# Side-chain replacements in a nanobody against a PqqD family protein

The target is a PqqD family protein from Clostridium perfringens.

Target sequence: MVVSKNIYYRFESEINNGTLYIFDIIKQKIIKSNYFSYLIISNIDKNKSYSEIIAIISEVFKDYSKNEIEGLLNQGIEYLKKYEVLE

Starting nanobody, numbered sequentially along the chain: EVQLVESGGGLVKPGGSLRLSCAASGFSFRIYLMAWFRQAPGKEREFVSAIDLLGITQYADSVKGRFTISRDNAKNSLYLQMNSLRAEDTAVYYCARAHNLVVEVGVDDVDYWGQGTLVTVSS

Predicted structure:
Amino acid sequence: MVVSKNIYYRFESEINNGTLYIFDIIKQKIIKSNYFSYLIISNIDKNKSYSEIIAIISEVFKDYSKNEIEGLLNQGIEYLKKYEVLE
Amino acid sequence: EVQLVESGGGLVKPGGSLRLSCAASGFSFRIYLMAWFRQAPGKEREFVSAIDLLGITQYADSVKGRFTISRDNAKNSLYLQMNSLRAEDTAVYYCARAHNLVVEVGVDDVDYWGQGTLVTVSS
């Protein structure tokens, strides 16, 4: 699982409590997303494993159970694959 | 099995109020973005309001200041308080579950729909 080579992204921390802009060069589309998407995409780009990303999300969402954290990551992966951000 | 069951619709005069509820089951409610959509006869389904897992809300311009979305994660429930109702608010209202990564919720971002509850605003 990797970030598509057709994707550029930029996180703007000061817009709407953090806005991720995802640009698809081939489709010439911009997708707006949030800080959570940035956590996922940037750590996949750094070659982090699924379990390493789970640990990172757990530090952000401390009062969530392990099953809920896995659900959040799986949701994020499904969404990013749907829009061909992840391959 | 994911289920979304709306209630609270009915007939109301212009200027009146209604409170819609959506009972959710079969999934981890607190980790999803939840939304209300509506569909008037002969029209496309349109966005009304959304609330994410952090409690951040969004509203269609046509309902801002009149409608308030809320959620109760302990009860797995989504609510829409509708005040100052107008004839153009007449529609079937749908509870919707969407991905938490979505910033601007469209129909294509919804993965589960309720069956809807009818709101009729008529003098």

Binding was never measured; all structures and outcomes here are computed predictions.

(1) The Y32L replacement in CDR1 reduces predicted affinity relative to the starting design, which serves as the reference. The tyrosine rests against Q75 on a target helix, whereas leucine hardly reaches it. Binder I31 also loses its backbone hydrogen bond with that glutamine, so the ring may help position its neighbours. Y32 stays.

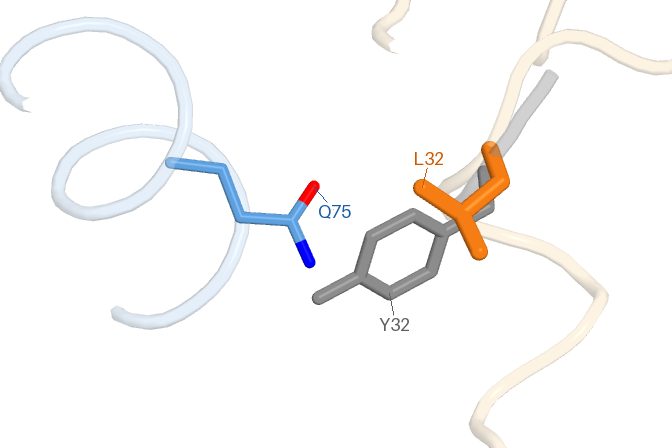
Binder Y32L beside target Q75, with the old side chain in gray, the new one in orange and the target in blue. Each close-up shows one of several predicted models, with close polar atoms joined by dashes; the text counts only contacts that most of the models share.

(2) The variant with H99N in CDR3 is a stronger predicted hit than the reference. Histidine lies against target Q75 and Y79; asparagine keeps the Y79 contact and hydrogen bonds to the backbone of Q75. That bond plausibly outweighs those lost between binder D108 and D109 and target K82 and Y83. H99N is carried forward.

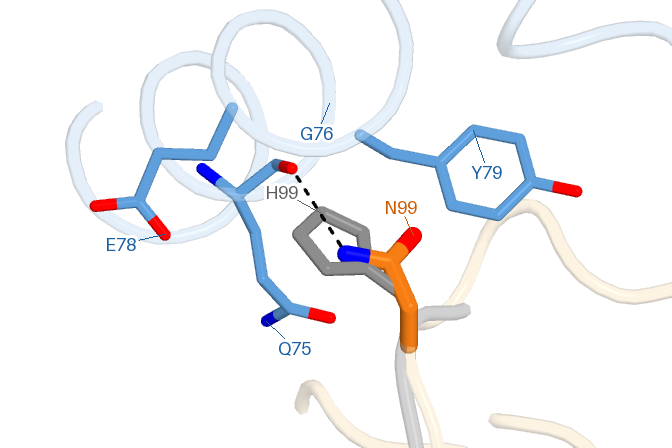
Binder H99N with target Q75, G76, E78 and Y79.

(3) Owing to L101A in CDR3, the modelled complex strengthens. Leucine touches target F36, S37, G76, Y79 and L80, while alanine retains only the Y79 contact and the backbone hydrogen bond to target S33. Elsewhere, binder R30 gains a hydrogen bond to the backbone of target D63. Losing hydrophobic contact is usually costly, so perhaps leucine crowds this site. L101A joins the reference.

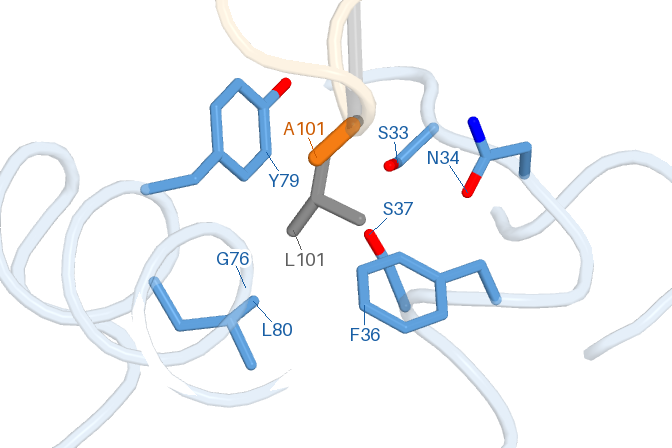
Binder L101A among target S33, F36, S37, G76, Y79 and L80.

(4) Together, F29L in CDR1 and V102I in CDR3 enhance predicted affinity. Position 29 has no lasting target contact with either side chain, and isoleucine at 102 leans on target Y79 as valine does. Among the changes elsewhere, binder S28 gains a hydrogen bond to target E68, and binder L53 trades target Y64 for F36. The loops may settle differently, but neither replacement can be credited alone. Both enter the reference.

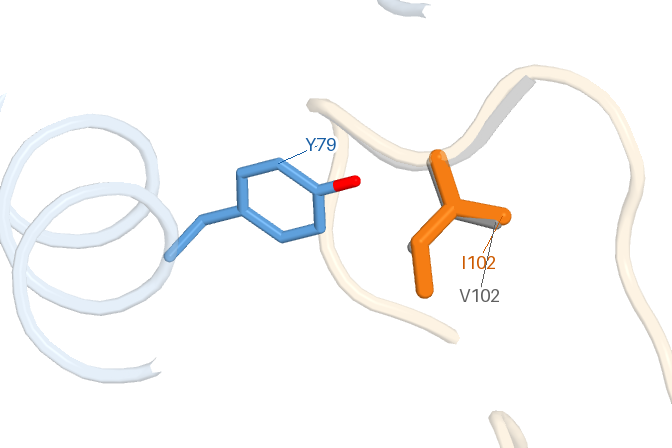
Binder V102I next to target Y79.

(5) With E104I in CDR3, the binder is predicted to be a far weaker hit than the reference. Glutamate forms a salt bridge with K32 on a target strand. Isoleucine has no charge to offer and finds no stable partner, and the binder shifts on the target. The charge pair probably anchors this end of the interface, and E104 is kept.

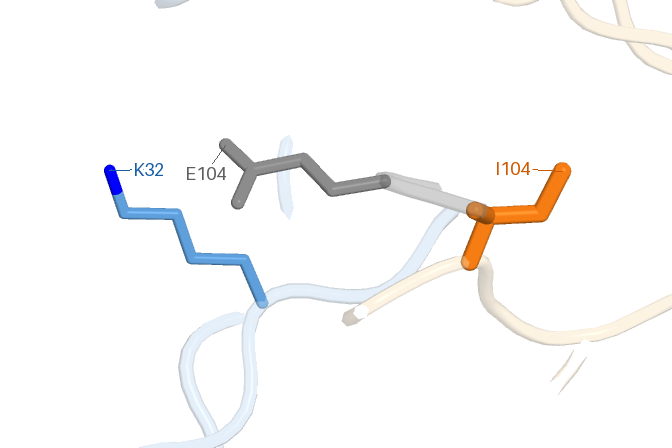
Binder E104I near target K32.

(6) With R30D and Y32K, both in CDR1, the modelled complex weakens greatly. Arginine pairs with target E68, lies against Y64 and bonds to the D63 backbone. In the variant, which docks differently, aspartate only hydrogen bonds to target Y64, and the new lysine loses the tyrosine's contact with target Q75. An acid is likely unwelcome beside acidic target residues, although the two replacements cannot be separated here. Neither is retained.

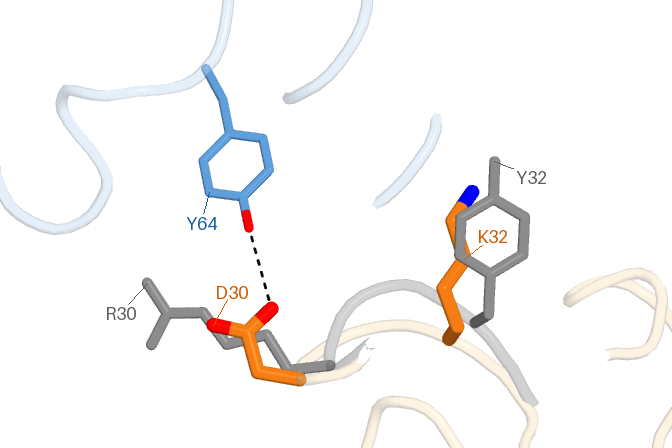
Binder R30D and Y32K with target Y64, the old binder superimposed on the new pose.

(7) The pairing of I31L in CDR1 and A101F in CDR3 sharply reduces predicted affinity. Leucine at 31 gives up the contact with target G71 and the backbone hydrogen bond to Q75. Phenylalanine adds contacts with target F36, Q75 and G76, yet binder Y32 loses its hold on Q75 and binder S28 its bond to target E68. Extra contact at one position does not guarantee a better overall fit. The reference is unchanged.

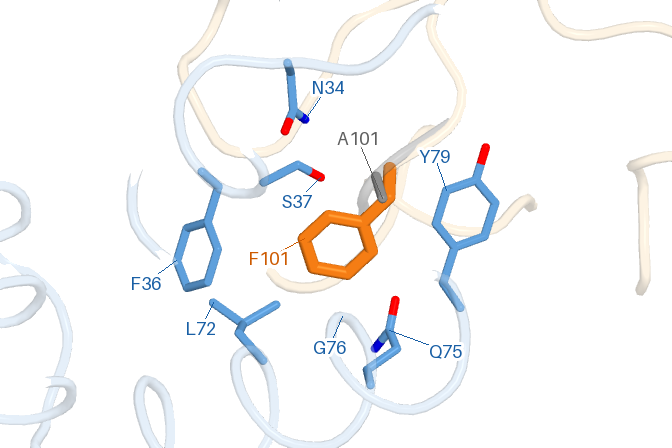
Binder A101F among target F36, L72, Q75, G76 and Y79.

(8) The variant carrying Y32V in CDR1 is a much weaker predicted hit than the reference. The short valine has no persistent contact with target Q75, the binder shifts, and binder I31 parts from target G71. As with leucine in variant 1, a smaller aliphatic group seems unable to supply the reach and flat face of tyrosine. Y32 remains.

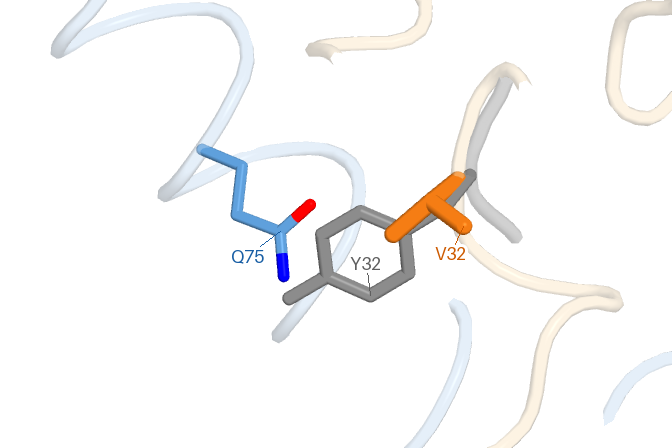
Binder Y32V and target Q75.

(9) Owing to I31L alone, the computed complex weakens markedly. Leucine still meets target Y64, E68 and L72 and here keeps the backbone bond to Q75, but it loses G71, while binder S28 detaches from target E68. Glycine leaves a shallow spot on a helix, which isoleucine's branching may fit better. This replacement could account for variant 7 by itself, leaving the effect of A101F unresolved. I31 is kept.

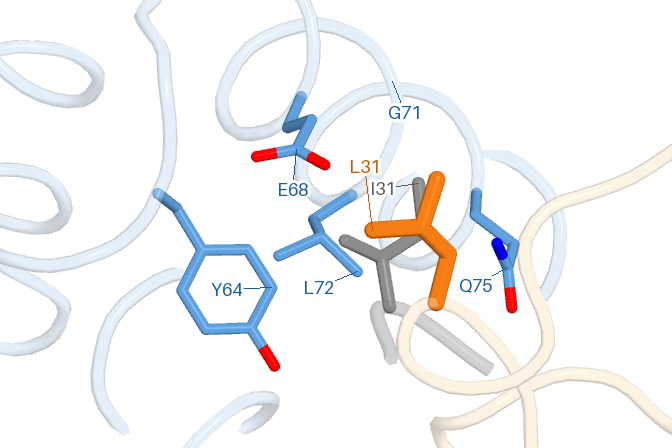
Binder I31L against target Y64, E68, G71, L72 and Q75.

(10) The S28R replacement in CDR1 greatly reduces predicted affinity. Serine hydrogen bonds to target E68; arginine still touches that glutamate and forms a salt bridge instead. These contacts do not explain the loss, and they show that a complementary charge is no assurance of improvement. S28 stays in the reference.

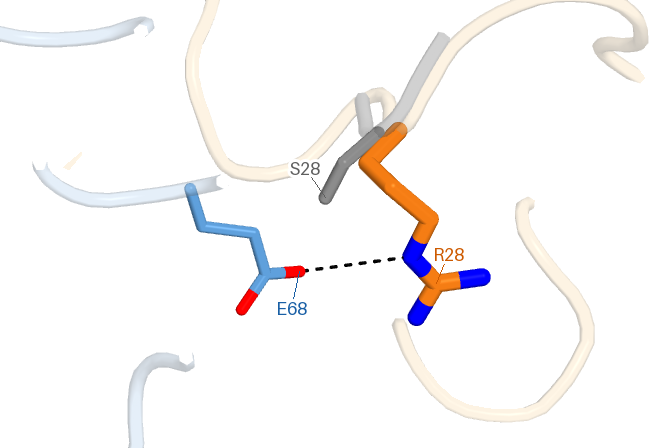
Binder S28R beside target E68.

(11) The binder with R30E in CDR1 and L53I in CDR2 is a far weaker hit in the prediction. Isoleucine preserves leucine's contacts with target F36, F61 and L72. Glutamate still lies against target Y64, but it loses the bond to the D63 backbone and puts a negative charge near E68, the former salt-bridge partner. Repulsion is the likelier cause, though L53I is not tested alone. Both are dropped.

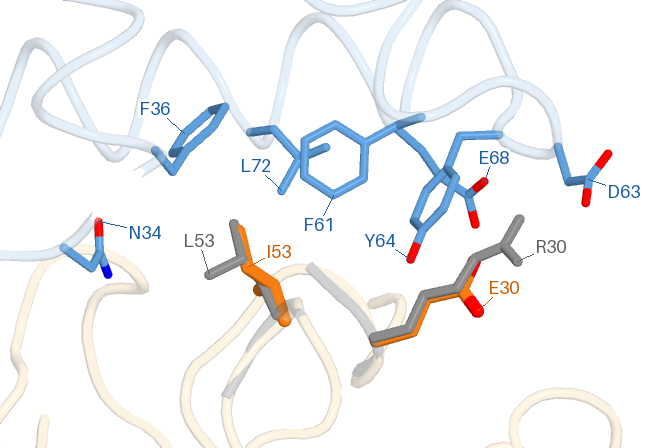
Binder R30E and L53I with target F36, F61, D63, Y64, E68 and L72.

(12) With S28T in CDR1 and N99D in CDR3, the modelled complex weakens substantially. Threonine touches target E68 without serine's hydrogen bond. Aspartate stays on target Y79 but loses Q75, as might be expected, since its carboxylate cannot donate a hydrogen bond to a backbone carbonyl as an amide can. Either loss may matter, and neither replacement is adopted.

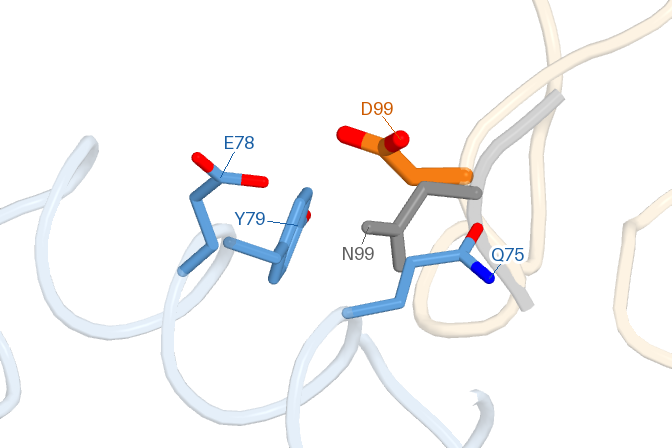
Binder N99D with target Q75, E78 and Y79.

(13) The N99T replacement in CDR3 steeply reduces predicted affinity. Threonine contacts target Y79 and hydrogen bonds to Q75, but asparagine's bond to the Q75 backbone is gone. Neighbouring binder N100 also stops resting against target F36 and Q75. Of the residues tried at 99, only asparagine makes that backbone bond, which suggests that the exact partner matters. N99 is retained.

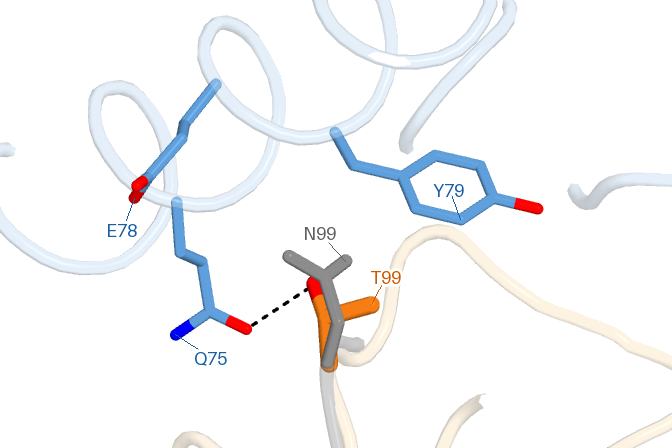
Binder N99T near target Q75, E78 and Y79.

(14) The variant with G55S in CDR2 is a predicted hit comparable to the reference. Neither glycine nor serine makes sustained contact with the target, so a small side chain appears to be tolerated here without adding anything. The reference keeps G55.

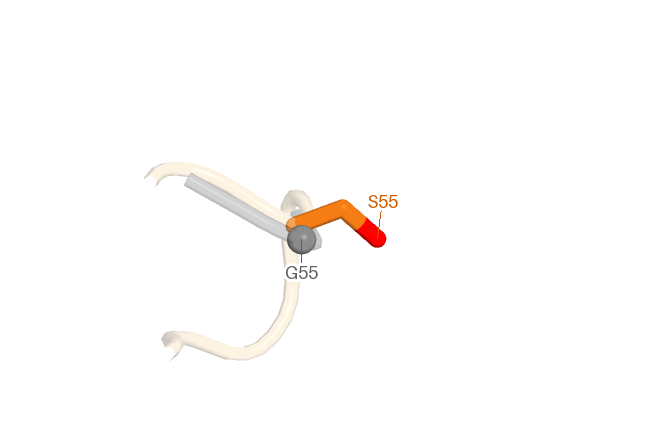
Binder G55S, with no target residue close enough to be drawn.

(15) Owing to R30L in CDR1, the computed complex weakens severely. Leucine touches target L72 in place of arginine's partners D63, Y64 and E68, and the binder adopts another pose. Because leucine is uncharged, repulsion is not needed for a large loss at this position. The missing arginine interactions probably contribute to variants 6 and 11 too. R30 stays.

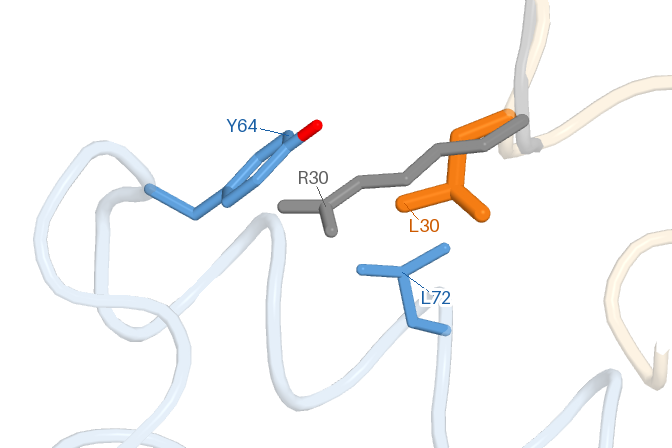
Binder R30L with target Y64 and L72, the old binder overlaid on the new pose.

(16) The V103L replacement in CDR3 lowers predicted affinity by a wide margin. Valine sits along target K32, S33 and N34, whereas leucine, though larger, only grazes the first two. Over in CDR1, binder S28 and I31 lose target E68 and G71, respectively. Compact, beta-branched valine favors an extended backbone and may suit the target strand better. V103 is kept.

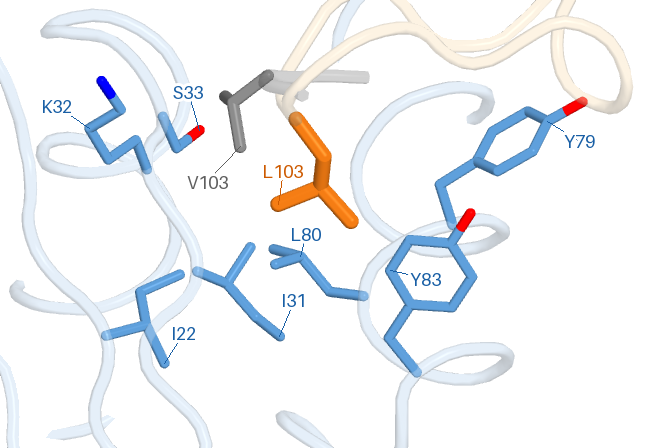
Binder V103L with target I22, I31, K32, S33, Y79, L80 and Y83, the old binder overlaid on the new pose.

The best design overall is variant 4, which carries F29L, H99N, L101A and V102I. It is predicted to bind far better than the starting design, and its interface is modelled with confidence.

Final sequence: EVQLVESGGGLVKPGGSLRLSCAASGFSLRIYLMAWFRQAPGKEREFVSAIDLLGITQYADSVKGRFTISRDNAKNSLYLQMNSLRAEDTAVYYCARANNAIVEVGVDDVDYWGQGTLVTVSS

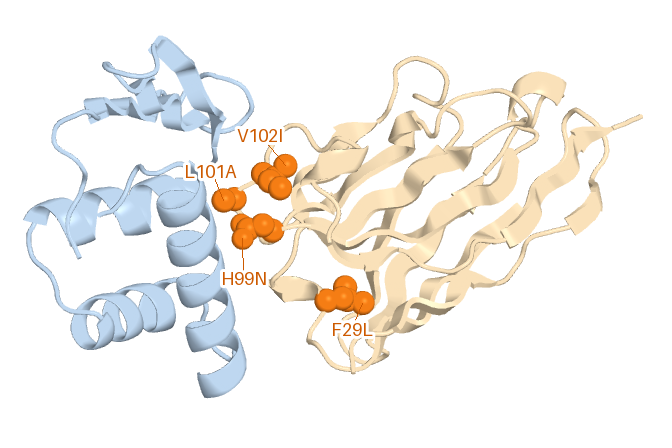
The final complex, with the target in pale blue, the binder in pale orange and side chains that differ from the start as orange spheres.

The predictions favor a binder that holds this target mainly through CDR1 and CDR3. In CDR1, they call for serine at 28 and arginine at 30 facing target E68, isoleucine at 31 over target G71 and L72, and tyrosine at 32 against target Q75. In CDR2, leucines 53 and 54 cover the hydrophobic surface around target F61, although their individual importance is untested.

In CDR3, the predictions favor asparagine at 99 bonded to the backbone of target Q75, alanine over leucine at 101, valine at 103 along the target strand, and glutamate at 104 paired with target K32. Backbone hydrogen bonds from binder N100 and A101 support this loop, and binder L29 and I102 are favored only as a pair. The changes to avoid are removing the charge at binder position 30 or 104, shrinking the tyrosine at 32, putting arginine at 28 or threonine at 99, and treating leucine as interchangeable with the beta-branched side chains at 31 and 103.